Sequence changes in a nanobody directed at a head-tail adaptor protein

The starting design was a 120-residue nanobody (VHH) that lay across the strands of its target, a head-tail adaptor protein, using CDR2, the neighbouring framework and parts of CDR1 and CDR3. All structures and binding outcomes described here were predicted by computation rather than measured.

Target sequence: MRVLEFSVMGQQIEKRGDFSGLVAGSEQYMTAKFYFDREWAGKVKVAEFRRIDSKIAECFSEKITGNCCIVRTEVLHGKKWYVNVVGLGKDGMKLSTNRVEVKQEE

Starting nanobody sequence: QVQLVESGGGMVQPGGSLRLSCAASGFDILKYRMSWVRRAPGKGPEWVSYIFALNAIMIYADSVKGRFTISRDNAKNTLYLQMNSLKPEDTALYYCARDQYSGSGDTEYWGQGTQVTVSS

The predicted pose of the binder on its target:
Amino acid sequence: MRVLEFSVMGQQIEKRGDFSGLVAGSEQYMTAKFYFDREWAGKVKVAEFRRIDSKIAECFSEKITGNCCIVRTEVLHGKKWYVNVVGLGKDGMKLSTNRVEVKQEE
Amino acid sequence: QVQLVESGGGMVQPGGSLRLSCAASGFDILKYRMSWVRRAPGKGPEWVSYIFALNAIMIYADSVKGRFTISRDNAKNTLYLQMNSLKPEDTALYYCARDQYSGSGDTEYWGQGTQVTVSS
Repeated sequence: MRVLEFSVMGQQIEKRGDFSGLVAGSEQYMTAKFYFDREWAGKVKVAEFRRIDSKIAECFSEKITGNCCIVRTEVLHGKKWYVNVVGLGKDGMKLSTNRVEVKQEE
Repeated sequence: QVQLVESGGGMVQPGGSLRLSCAASGFDILKYRMSWVRRAPGKGPEWVSYIFALNAIMIYADSVKGRFTISRDNAKNTLYLQMNSLKPEDTALYYCARDQYSGSGDTEYWGQGTQVTVSS
């Protein structure tokens, strides 16, 4: 099982480590692991995964627990997919990141 | 064009219930992160509840957990907020909101709001 890692600092998400050799549809699921800075502490965190195919113009949301969530099979079938993170905090605070692109072969 | 129209507000006594509706047009509410946000007199906006696209992850502010329920009806393209056990501190103008499609995070569209007043 492959683990894909991301750094999340303020409103910025970036790929962390090795994303080479990903093949669309080769895995039934993967794990996403997130490294959050202190601004994200105490927030409920949700990852939003999207494929850019207009026929599948949809978001697969996953609650992040233990700084991890799954990447669903449906997302992994795409040659490209995107992830962003939303944090919902006390006092009406919301924090969101850009989208980061993950490319896969095939 | 995108429109969000809230309704169902009113005056109730403490302990009462209300159901707010948000009729959406110009887009499919299943495809967007949607929320209820409230603004009490003299205060800035405070998020109340979110419902995330498709998978319907629902998140509530601590102040309303167990009392409020967010839901949607895809056939009617309508978002709901069931509010039970209302308290005076729930008095506010309640807005239905659509967040941006991409991850920049901020609310892209708001309705005009519906007033909820909880008092004896």

Numbering is sequential along each chain and follows no antibody scheme. At the centre of the interface, nanobody F52 rested on target V46, E48, S61, V86 and L88. Nanobody W47, Y50 and I59 gathered around target L88, while nanobody I57 covered target V46 and S61 through K63. Among the polar contacts, nanobody N55 hydrogen-bonded to the backbone of target S61, and nanobody R33 and D99 formed salt bridges with target E48 and K94, respectively. Each new design was made from the best nanobody so far, called the incumbent, and compared with it.

The combination K31->H + F52->N + Y101->L + G103->Q was predicted to diminish binding. N52 hydrogen-bonded to target S61 and the backbone of C59, but gave up the broad packing of the phenyl ring. Position 101 lost its backbone hydrogen bond to target R50, Q103 reached target T97 and N98, and position 31 remained without a steady partner. The nanobody also shifted, taking W47 away from target G89, G92 and M93. The new polar contacts may have been poor compensation for the lost nonpolar packing, although no single change could be blamed.

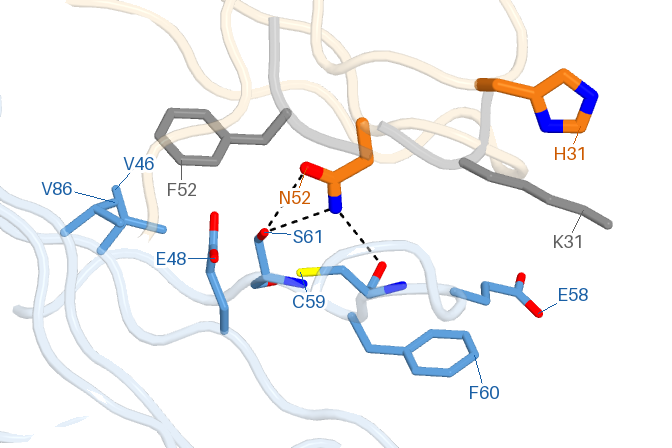
F52->N and K31->H are shown with target V46, E48, C59, S61 and V86, with old side chains in gray, new ones in orange and target residues in blue. In every panel, a dashed line is a polar contact in that particular model; the text follows the consensus of the predictions, so the two can differ.

Predicted affinity decreased sharply with F52->E + L54->I + I57->T + G105->E. This nanobody could not be placed reliably on the target, so its contacts were unknown. In the incumbent's arrangement, E52 would have brought a negative charge against nonpolar side chains and target E48, and T57 would have offered less hydrocarbon to target V46. Either could have contributed.

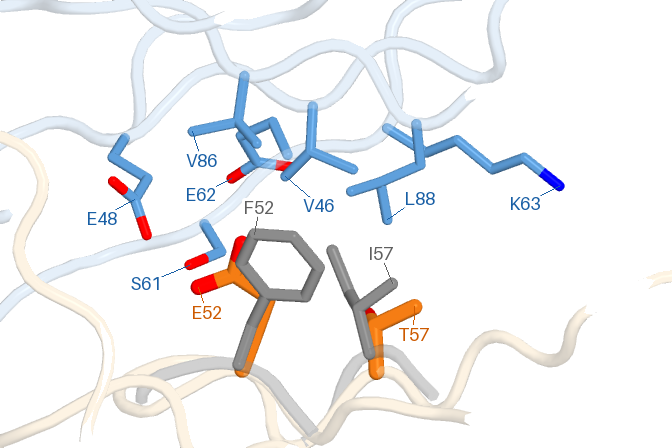
F52->E and I57->T are shown with target V46, E48, S61, K63 and L88, with the variant laid onto the earlier design's pose.

On its own, R33->Y was strongly disfavored by the calculation. The arginine had paired with target E48, and with tyrosine in its place no dependable binding arrangement emerged. A neutral ring cannot replace a salt bridge, which suggested that R33 was valuable despite lying near the like charge of target K94.

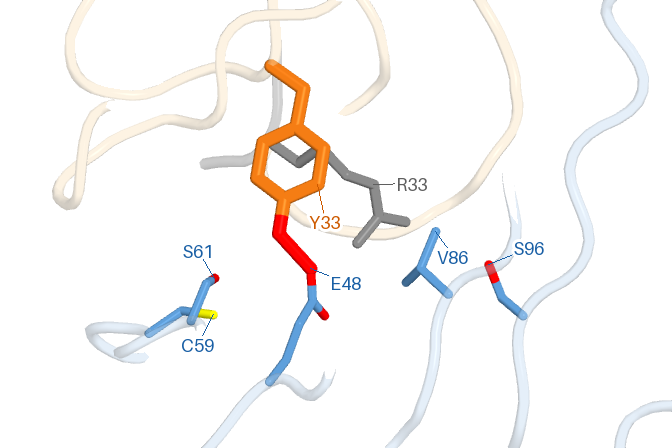
R33->Y is shown with target E48, C59, S61, V86 and S96.

The change S104->F left predicted affinity essentially unchanged and was not kept. The serine had only grazed target S96 and T97, and the phenylalanine merely brushed target Q11. The added ring apparently found no surface against which to bury itself.

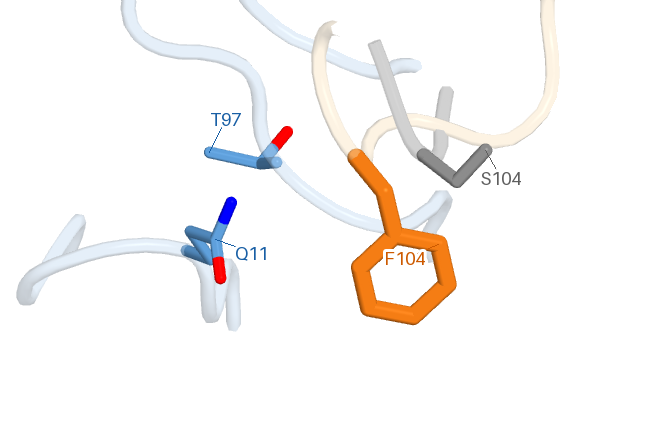
S104->F is shown with target Q11 and T97.

For F52->N + L54->W + N55->I + G103->E, the predicted effect was strongly negative. The modelled complex was too uncertain for its contacts to be read. The changes removed both the central ring at 52 and the amide at 55 that had bonded to the backbone of target S61, a plausible but unproven source of the loss.

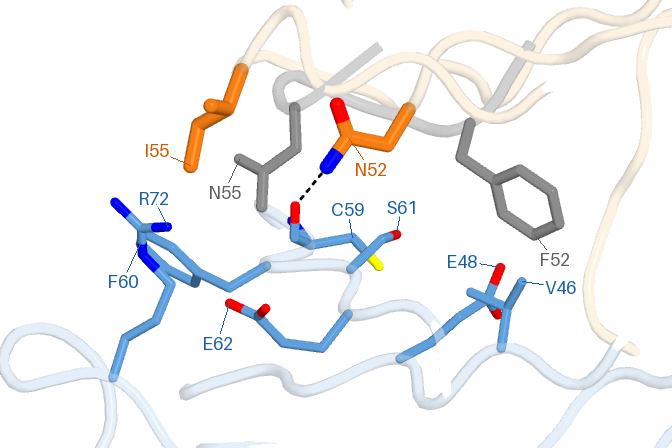
F52->N and N55->I are shown with target V46, E48, F60, S61 and E62.

The design carrying F52->Y + A53->Y + N55->W + G103->H was expected to reduce affinity greatly. It too lacked a trustworthy position on the target. The CDR2 changes all enlarged residues that already touched the target, including the small A53 against target C59, so crowding was a possible cause. Whether tyrosine alone would be tolerated at 52 remained open.

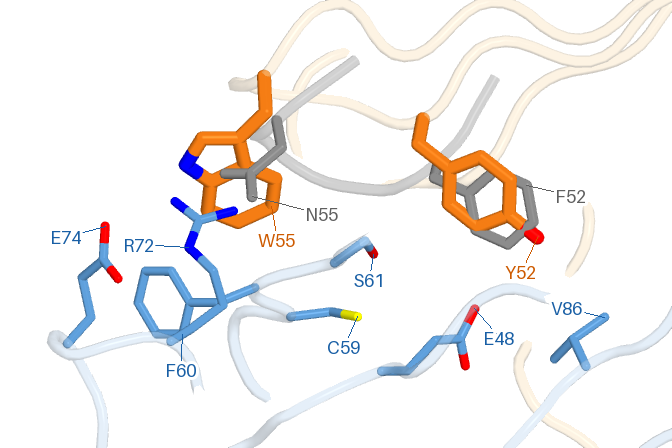
F52->Y and N55->W are shown with target E48, C59, S61, R72 and V86.

Q100->E was predicted to boost binding, and this design became the incumbent. Neither residue at this CDR3 position made a lasting contact with the target, and nanobody W47 lost its hydrogen bond to the backbone of target M93. The contacts therefore did not explain the gain, though longer-range attraction to the target's basic residues was conceivable.

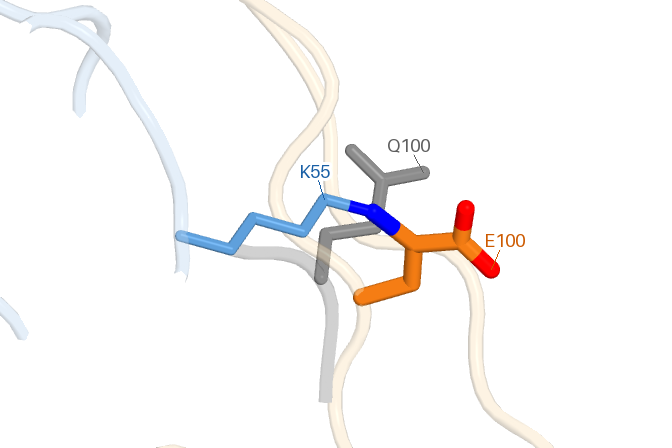
Q100->E is shown with target K55.

With I57->Y, predicted affinity fell steeply. The isoleucine had fitted against target V46, S61, E62 and K63, of which the tyrosine retained only V46 and K63. Its neighbours suffered too, as nanobody N55 lost its packing against target F60 and nanobody I59 parted from target V44. The site appeared to suit a compact, branched side chain, with the long, flat ring disturbing the fit on either side.

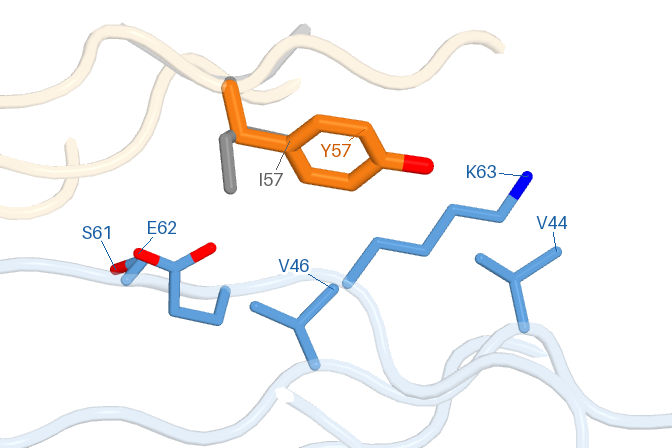
I57->Y is shown with target V44, V46, S61, E62 and K63.

The calculation disfavored D106->T. The aspartate had made only marginal contact with target K94, and the threonine had no consistent partner. Because opposite charges attract even without close contact, removing an acid near that lysine may have accounted for the decline.

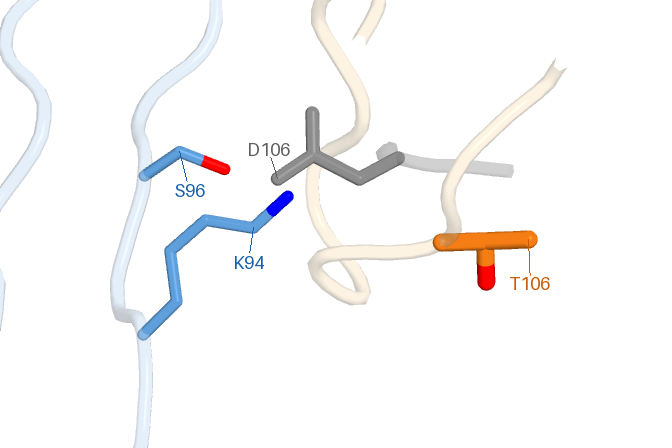
D106->T is shown with target K94 and S96.

Together, R33->M + N55->Y + Y101->E + D106->Y were predicted to diminish binding severely. No credible pose was obtained. The design lacked the arginine that had paired with target E48, the asparagine that had bonded to target S61 and the acid near target K94. Earlier single changes had shown 33 and 106 to be sensitive, but the shares could not be separated here.

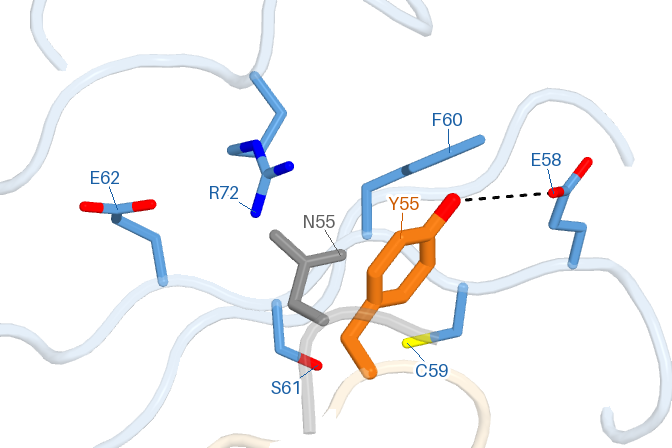
N55->Y is shown with target E58, C59, F60, S61, E62 and R72.

The predicted effect of L54->G was positive, and the change was carried forward alongside E100. The leucine had leaned on target E58 and C59, whereas the glycine scarcely reached C59. Contacts appeared elsewhere, however: nanobody L30 met target I56, the backbone of nanobody K31 hydrogen-bonded to target R50, and nanobody D99 settled against target K94. Removing the side chain, or giving the CDR2 backbone more freedom, may have let the other loops sit closer.

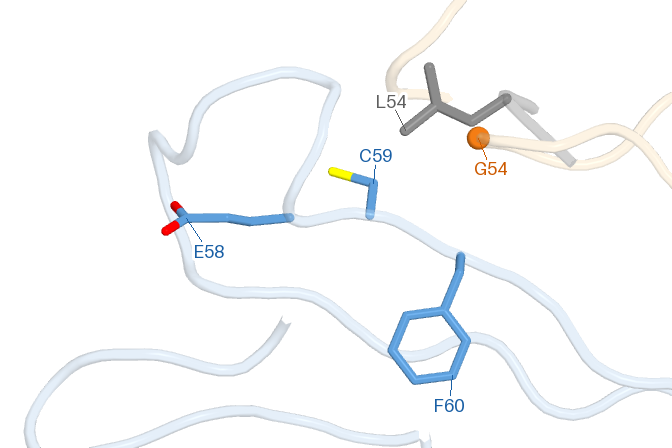
L54->G is shown with target E58, C59 and F60.

N55->S was expected to reduce affinity. The asparagine's hydrogen bond to the backbone of target S61 gave way to a glancing contact, probably because serine, although also polar, was too short to span the gap. Packing was also lost between nanobody L30 and target I56, and between nanobody Y101 and target T97 and N98.

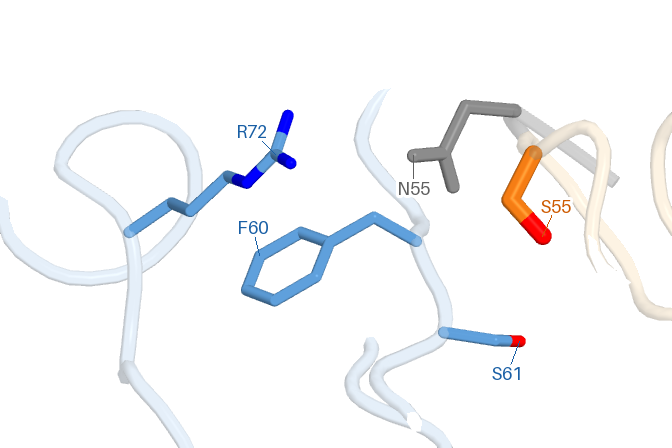
N55->S is shown with target F60, S61 and R72.

Y101->Q was neither favored nor disfavored by the calculation, and the incumbent stayed. The tyrosine had lain against target T97 and N98. The glutamine instead touched target N84 and R99 and hydrogen-bonded to N84 and the backbone of T97, while nanobody L30 left target I56. The exchange seemed roughly even, perhaps because polar groups must give up bonds to water to form new ones at an interface.

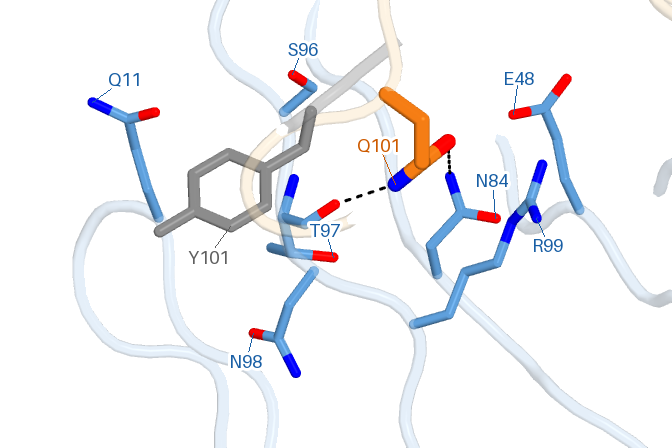
Y101->Q is shown with target N84, S96, T97, N98 and R99.

Predicted affinity increased with K31->S + Y101->Q + G103->E + D106->E, and all four changes entered the incumbent. S31 kept the backbone hydrogen bond to target R50 but dropped the lysine's contacts with target S54 and K55. Q101 rested on target N84 and bonded to the backbone of T97. Where glycine had made no stable contact, E103 lay against target Y82, despite the nearby negative charge of target E101. E106 preserved the salt bridge to target K94 and the hydrogen bond to target S96 that D106 had by then acquired.

Backbone-to-backbone hydrogen bonds also formed between nanobody W47 and target G92 and between nanobody S102 and target R99, although nanobody D99 packed less closely against target K94. Better seating of the main chain may have underlain the gain. Y101->Q had been neutral alone, so the benefit presumably required at least one of the other changes.

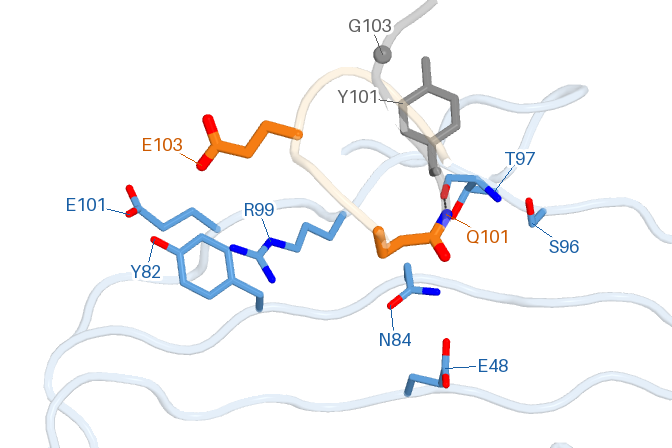
Y101->Q and G103->E are shown with target Y82, N84, T97, R99 and E101, with the old binder laid onto the new pose.

The change D28->T had a negative predicted effect. Neither residue at this CDR1 position engaged the target steadily, so the contacts offered no explanation. As at position 100, the acidic residue was preferred, which hinted at an electrostatic influence without establishing one.

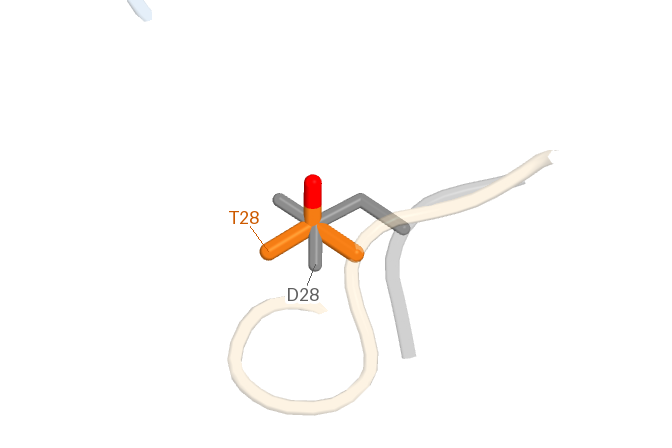
D28->T is shown, with no target residue close enough to be drawn.

E103->H was predicted to diminish binding. The histidine lost the glutamate's contact with target Y82 and found no substitute. The backbone pairings with target G92 and R99 disappeared, as did the contact of nanobody F52 with target S61. New contacts from nanobody I57, D99 and Q101 to target V46, K94 and R99, respectively, did not make up the difference. Glutamate thus seemed to help position CDR3, enough to outweigh any repulsion from target E101.

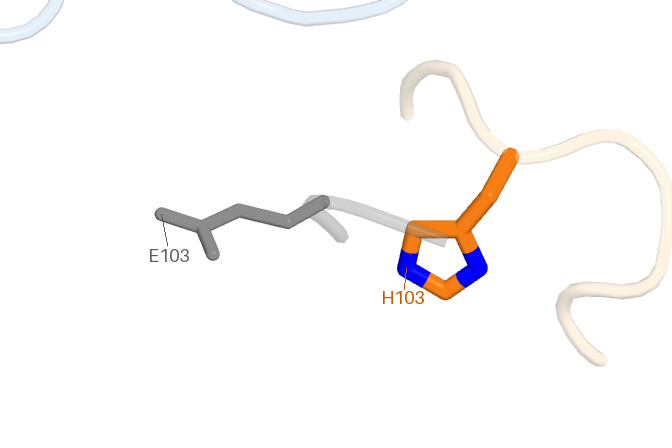
E103->H is shown with the old binder laid onto the new pose and no target residue near enough to be drawn.

The calculation strongly disfavored S31->D + R33->K + G54->N + E103->H. K33 maintained the salt bridge to target E48 but lacked the arginine's packing against E48 and V86. N54 gained a hydrogen bond to the backbone of target C59, while D31 and H103 lost the contacts with target R50 and Y82. Backbone hydrogen bonds from nanobody W47, A53 and S102 also vanished. E103->H had been unfavorable alone and probably explained part of the decline, but the remainder could not be assigned.

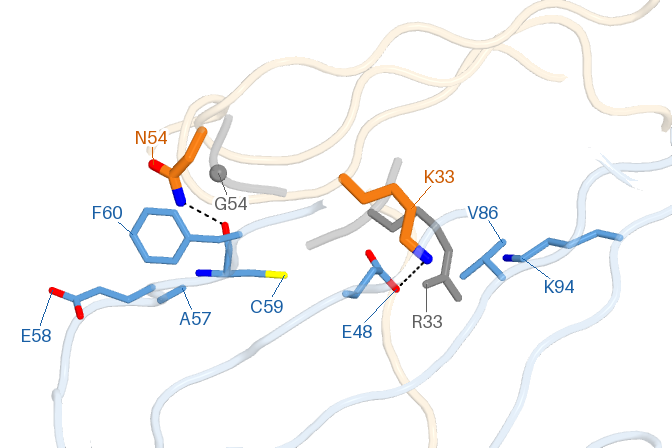
R33->K and G54->N are shown with target E48, E58, C59, V86 and K94.

The best design overall carried K31->S + L54->G + Q100->E + Y101->Q + G103->E + D106->E. It was predicted to bind far better than the starting nanobody, and its interface was modelled with confidence.

Final nanobody sequence: QVQLVESGGGMVQPGGSLRLSCAASGFDILSYRMSWVRRAPGKGPEWVSYIFAGNAIMIYADSVKGRFTISRDNAKNTLYLQMNSLKPEDTALYYCARDEQSESGETEYWGQGTQVTVSS

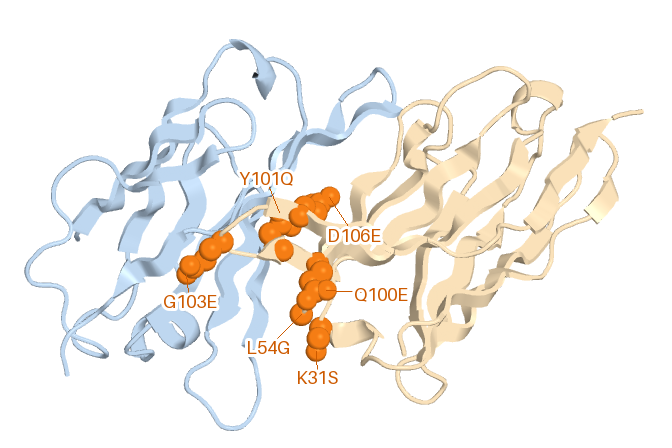
The whole final complex is shown with the target in pale blue, the nanobody in pale orange and the side chains that differ from the start as orange spheres.

For this target, the predictions favored keeping a hydrophobic core over target V44, V46, V86 and L88. In the nanobody this meant an aromatic ring at 52 and a compact aliphatic side chain at 57, supported by W47, Y50 and I59. Those supporting residues were never varied, and F52 was changed only in combinations, so their importance was inferred largely from contacts. Beside the core, the preferred nanobody residues were arginine at 33 to pair with target E48, asparagine at 55 to reach the backbone of target S61, and glycine at 54.

In CDR3 the predictions favored acidic side chains, with nanobody D99, E106 and E108 around target K94 and nanobody E103 against target Y82. Acids were also preferred at nanobody positions 28 and 100 despite having no steady contacts, while 101 accepted tyrosine or glutamine and 104 accepted serine or phenylalanine. The changes to avoid, by the same predictions, were tyrosine at 33 or 57, a shorter side chain at 55, loss of the acid at 28, 103 or 106, and combinations that made 52 polar or added bulk at several CDR2 positions at once.